The target was nodulation protein D 1 from Actinomycetes, in a sequence that may represent a single domain of it. Its binding site was a largely nonpolar stretch of helix surface, bordered by strands and loops. The binder was a 66-residue minibinder that met this site with two helices. All the structures and binding outcomes here were estimated by computation, and none was measured.

Target sequence: MEVGDQVNRDELYRLDLNLLLAFDALMAESSVTRAAERMSIGQPAMSASLARLRKFFDDPLLVRQGRSLAPTNRALELVAPIREALDGLESTIRAGREFDPTTSSRTFTVMASDYVLLMFLGPLLSDLRREAPHVRFEIFPVTRDAAPSVVRSQLDLLIYPDELVEDEPLVRSRMLFTDRLVCAVARDHPDVGDVMTEHQFRTLPSVSFSSSSTATISDMRLQQVGYERPLAIEAQSFVVQPLLLPGTTMMALLPERLARYFESRISLRLMEPPVELSPLREAAFWSARADADPAHRWLRRRMVEAAARMESIHQSE

Starting binder sequence: MDKEQIKQIKMLFKMKKKLLIELIEKVLKDDPELKKAILKYIKISFEQIMKDLEKLFKEQEEKEKK

At the outset, the binder's first helix laid F13, K16 and L20 against a target patch around L243 and L244, while its loop residue D31 formed a salt bridge with target R129. The second helix ran from target L117 and I139 across to V240 and I233. Each step was made on, and compared with, the best design so far, called the working design. Changes always refer to binder residues.

The first step, L34F, left the binder's predicted hold on the target much looser. Binder L34, in the second helix, had packed against target L117, L121 and I139. With phenylalanine there was no reliable pose to inspect, so it could only be inferred that the rigid ring fitted this spot poorly.

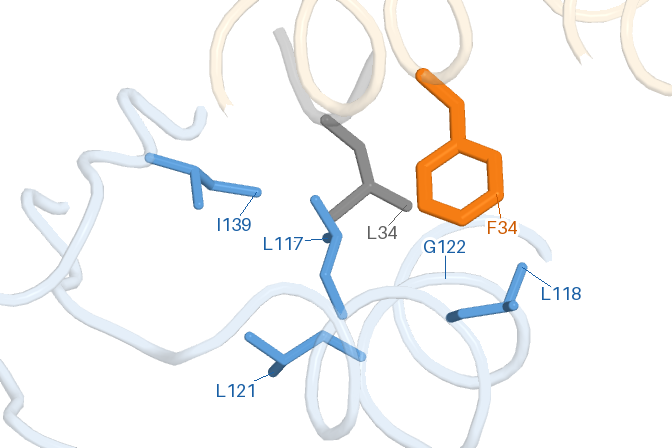
L34F is shown near target L117, L121 and I139, with the old side chain gray, the new one orange and target residues blue. Throughout, dashed lines are the polar contacts of just the one model drawn; the discussion ignores those that don't recur across predictions.

With E33W, predicted binding got better. The glutamate, in the second helix, had only grazed target F137, E138 and I139, whereas tryptophan packed against L117, L125 and I139. A broad ring probably suited these nonpolar side chains better than a charge did. Elsewhere, binder L23, V27 and L28 gained contacts with target I266, R265 and L118, respectively, while A37, K40 and Y41 each lost one. W33 entered the working design.

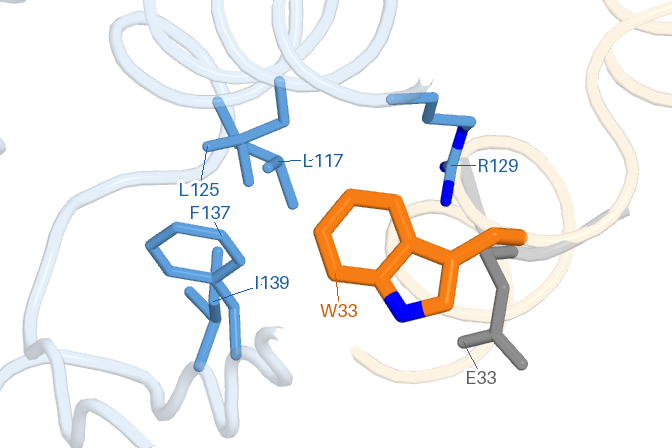
E33W is shown near target L117, L125 and I139, with the old binder laid onto the new pose.

A binder carrying I49N was predicted to underperform the working design by a wide margin. Binder I49, toward the far end of the second helix, had rested on target I233 and A235, but asparagine merely brushed E234, A235 and Q236. Although the two side chains are similar in size, the polar amide was presumably a poor substitute for hydrocarbon against I233.

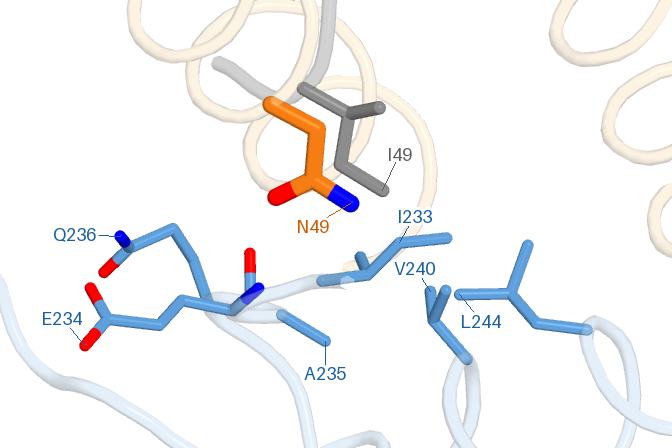
I49N is shown among target I233, E234, A235 and Q236.

After L28F, computed affinity was greatly diminished. Both side chains at this first-helix position packed on target L118, but the pose shifted with phenylalanine. Binder F13 traded target I233 for V240, and K16 lost its hydrogen bond to the backbone of L243. The ring seemed to keep the local contact at the expense of the fit farther along the helix.

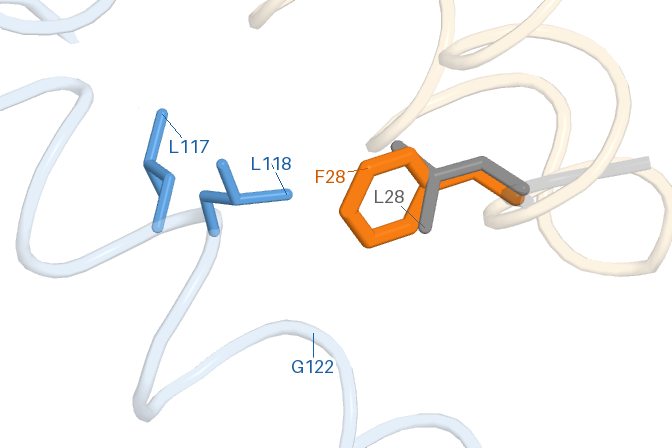
L28F is shown beside target L117, L118 and G122, with the old binder laid onto the new pose.

Together, L28M, I42V and I49V appeared strongly unfavorable to modelled binding. Methionine still reached target L118. In the second helix, V42 kept target V240 but lost V239, and V49 fell away from I233. Shortening two side chains may have thinned the packing, though the loss could not be assigned to any one change.

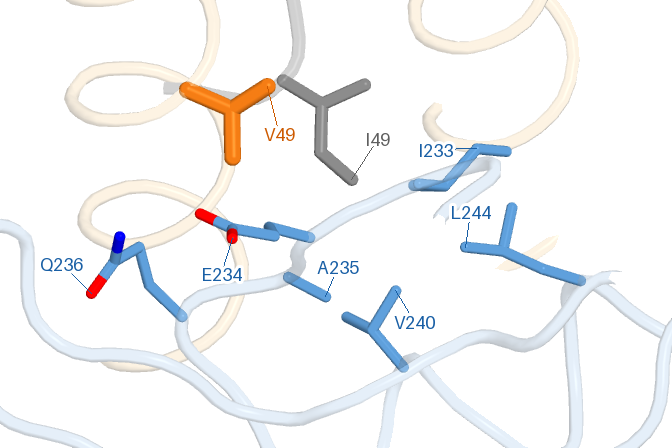
I49V is shown near target I233, E234 and A235.

Judged against the working design, D31Y, L34A and I49V conferred far weaker predicted binding, and no dependable pose emerged. Tyrosine lacked the charge that had paired with target R129. Alanine and valine offered less surface than L34, by then against target L117 and G122, and I49, against I233 and A235. Any of these losses might have contributed.

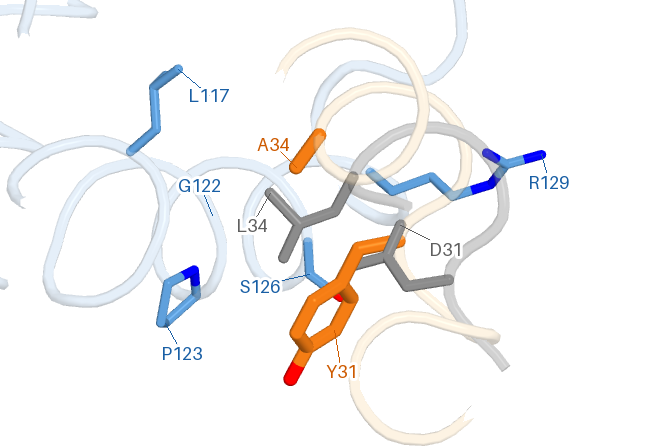
D31Y and L34A are shown near target L117, G122 and R129.

A37L loosened the predicted hold considerably. The alanine, one helical turn from binder W33, had scarcely reached target L117. Leucine gained packing on I139, but W33 lost L117, and binder L23 and L28 lost I266 and L118. In this version of the binder, the added contact apparently cost more than it supplied.

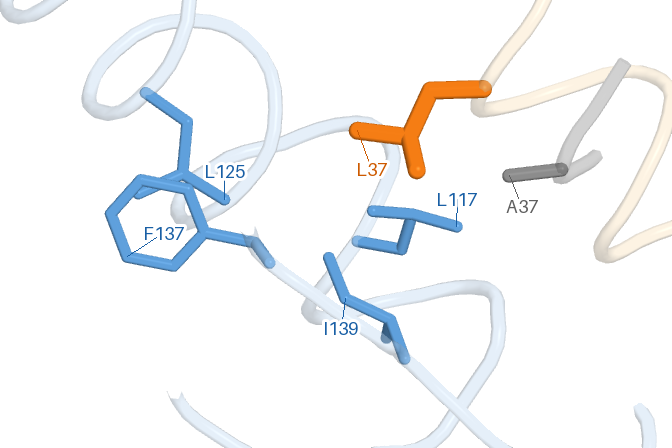
A37L is shown near target L117, L125 and I139.

When L23F, L34V and I38T were combined, predicted binding got much worse, and the binder could not be placed with confidence. Binder L23, in the first helix, had contacted target F262, R265 and I266, while L34 and I38 had shared L117. Smaller residues at the latter two positions, one of them polar, plausibly weakened that nonpolar cluster, but their effect was not separable from that of the new ring.

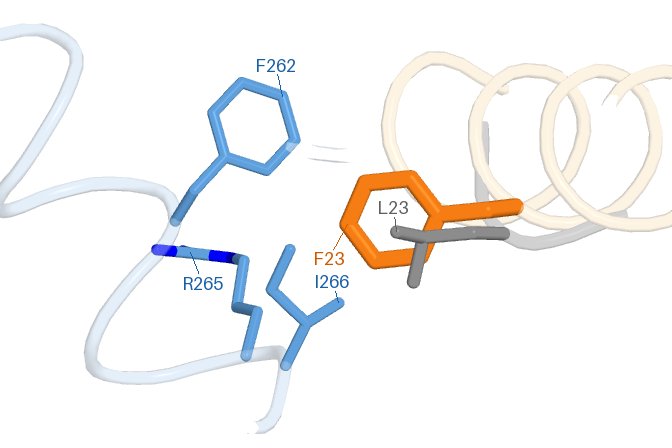
L23F is shown beside target F262, R265 and I266.

The L20V binder was expected to outperform the working design. Leucine had spanned target V239, V240 and L243, whereas valine touched only L243. Its neighbors adjusted: binder L23 and I24 gained L243, L23 left F262 and R265, and the hydrogen bond from K16 moved from the backbone of L243 to that of L244. A shorter side chain may have let the first helix settle more comfortably. V20 was carried forward.

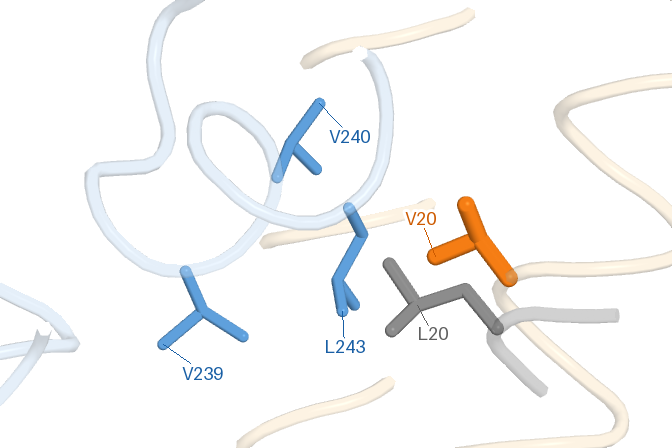
L20V is shown against target V239, V240 and L243.

When L34F was tried on this updated design, computed affinity diminished. The ring kept the leucine's partners, target L117 and G122, and added L118 and P123. However, binder L23 and I24 lost L243, and I24 also lost F262. Extra bulk on the second helix seemed to disturb the seating of the first, so touching more of the target locally was not enough.

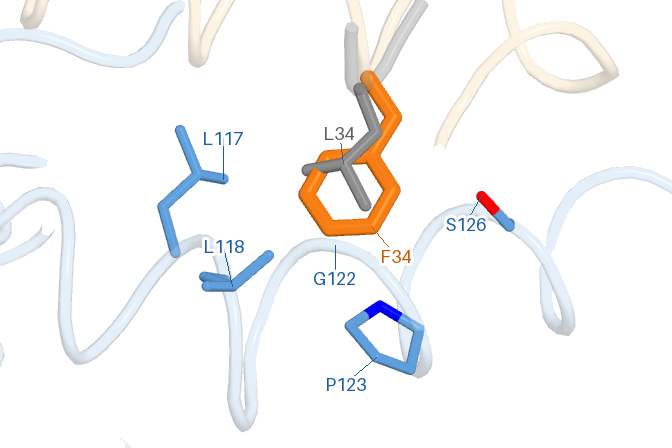
L34F is shown among target L117, L118, G122 and P123.

As a group, V20S, Y41R and I42V appeared favorable to predicted binding. Serine kept the contact with target L243. Arginine, in the second helix, preserved the tyrosine's hydrogen bonds to the backbone of target A112 and F140 and its packing on D114 and P141, while giving up S113 and L117. Its positive charge may have suited the acidic D114, although no salt bridge was seen.

V42 now touched target V239 as well as V240. Elsewhere, binder S45 gained a hydrogen bond to the backbone of S237, and L23 returned from L243 to F262. No single change could be credited, and all three joined the working design.

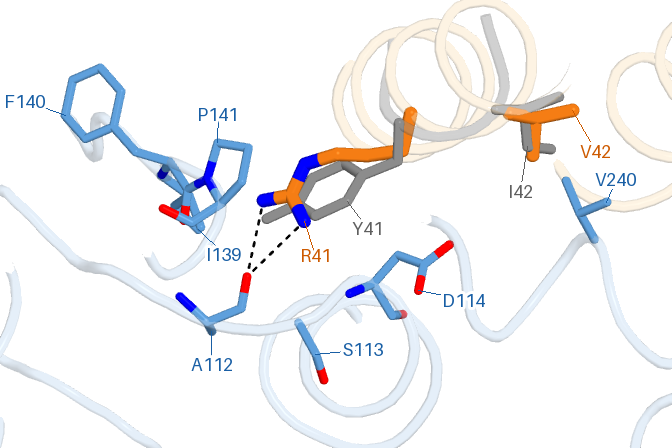
Y41R and I42V are shown near target A112, D114, F140, P141 and V240.

Relative to that design, F13K conferred weaker predicted binding. Binder F13 had covered target I233 and L244, and lysine found no stable partner. A flexible, charged side chain probably could not replace a ring on this nonpolar patch.

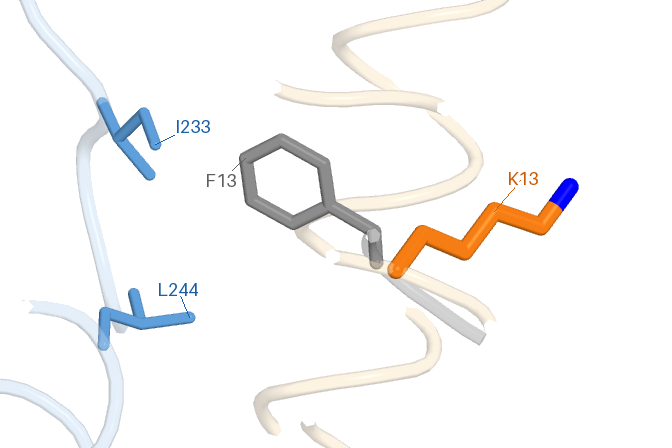
F13K is shown beside target I233 and L244.

V27L, L34F and D52L together left the modelled hold looser. L27 kept the valine's contacts with target Y261 and R265, and F34 again spread onto L118 and P123. In the second helix, D52 had grazed target E234, and its replacement made no lasting contact. Binder D31 gained a hydrogen bond to S126, but L28 lost L118, W33 lost L117 and S45 lost its bond to S237. The result matched the earlier behavior of F34 without isolating it.

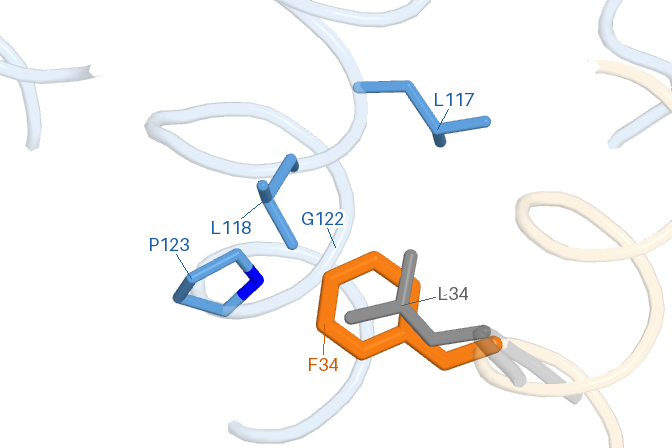
L34F is shown near target L117, L118, G122 and P123.

When A37L was revisited, predicted binding stayed about where it was. Leucine packed on target L117, which alanine had hardly touched, and binder D31 gained a hydrogen bond to S126, but W33 again lost L117. One contact seemed to be exchanged for another. The same change had been far more costly earlier, which suggested that its effect depended on the surrounding residues. A37 was retained.

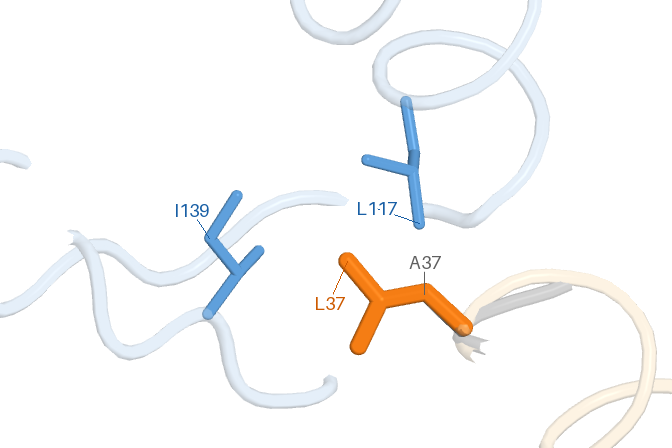
A37L is shown beside target L117 and I139.

With L23I, the binder was predicted to perform much like the working design. Leucine had packed on target F262, while isoleucine met L243 and I266 instead, and binder I24 regained L243. These nonpolar partners appeared roughly interchangeable, and L23 stayed.

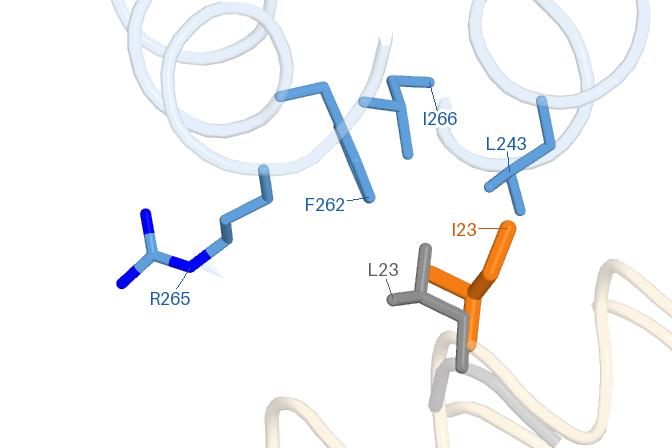
L23I is shown among target L243, F262 and I266.

Under F13Y, computed affinity was essentially retained. Tyrosine covered target I233 and L244 just as phenylalanine had. Read alongside the lysine result, this suggested that the ring mattered and that an added hydroxyl was tolerated. The working design kept F13.

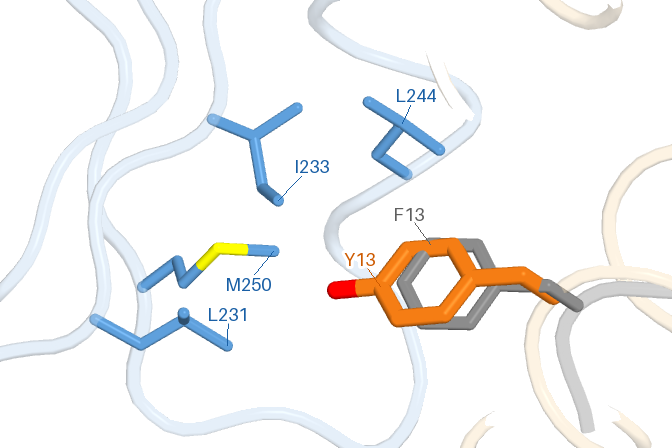
F13Y is shown against target I233 and L244.

L28R appeared unfavorable to predicted binding. Leucine had packed on target L118, whereas arginine only skimmed L118 and Y261. Since phenylalanine had also fared poorly, this position seemed to need both nonpolar character and a leucine-like shape.

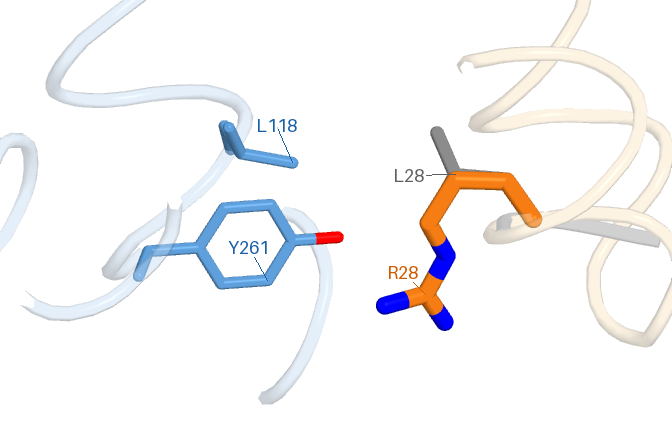
L28R is shown near target L118 and Y261.

The best design overall was therefore the one reached with V20S, Y41R and I42V. It differed from the start by L20S, E33W, Y41R and I42V, had a confidently modelled interface, and was predicted to bind far better.

Final binder sequence: MDKEQIKQIKMLFKMKKKLSIELIEKVLKDDPWLKKAILKRVKISFEQIMKDLEKLFKEQEEKEKK

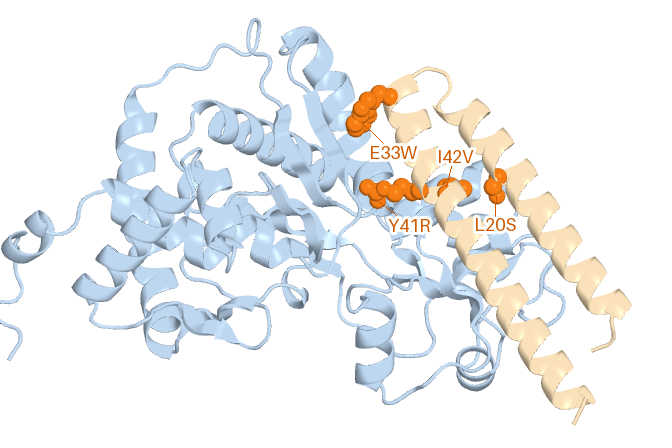
The whole final complex is shown with the target pale blue, the binder pale orange and side chains that differ from the start as orange spheres.

For this target, the predictions favored two well-covered nonpolar patches. Around target L117, L118, L125 and I139, they favored tryptophan at binder position 33 and leucines at 28 and 34, with I38 alongside. Around target I233 and L244, they favored an aromatic ring at 13 and isoleucine at 49, supported by F46. A small side chain suited position 20, facing target L243, and either leucine or isoleucine served at 23.

The best design also kept polar anchors: binder D31 paired with target R129, while K16, R41 and S45 formed hydrogen bonds to the target backbone. R41 and V42 were favored only as part of a combination. The predictions argued against phenylalanine at 28 or 34, extra bulk at 37, positive charge at 13 or 28, and asparagine at 49. Larger side chains tended to be disfavored when they cost contacts that the rest of the binder already made.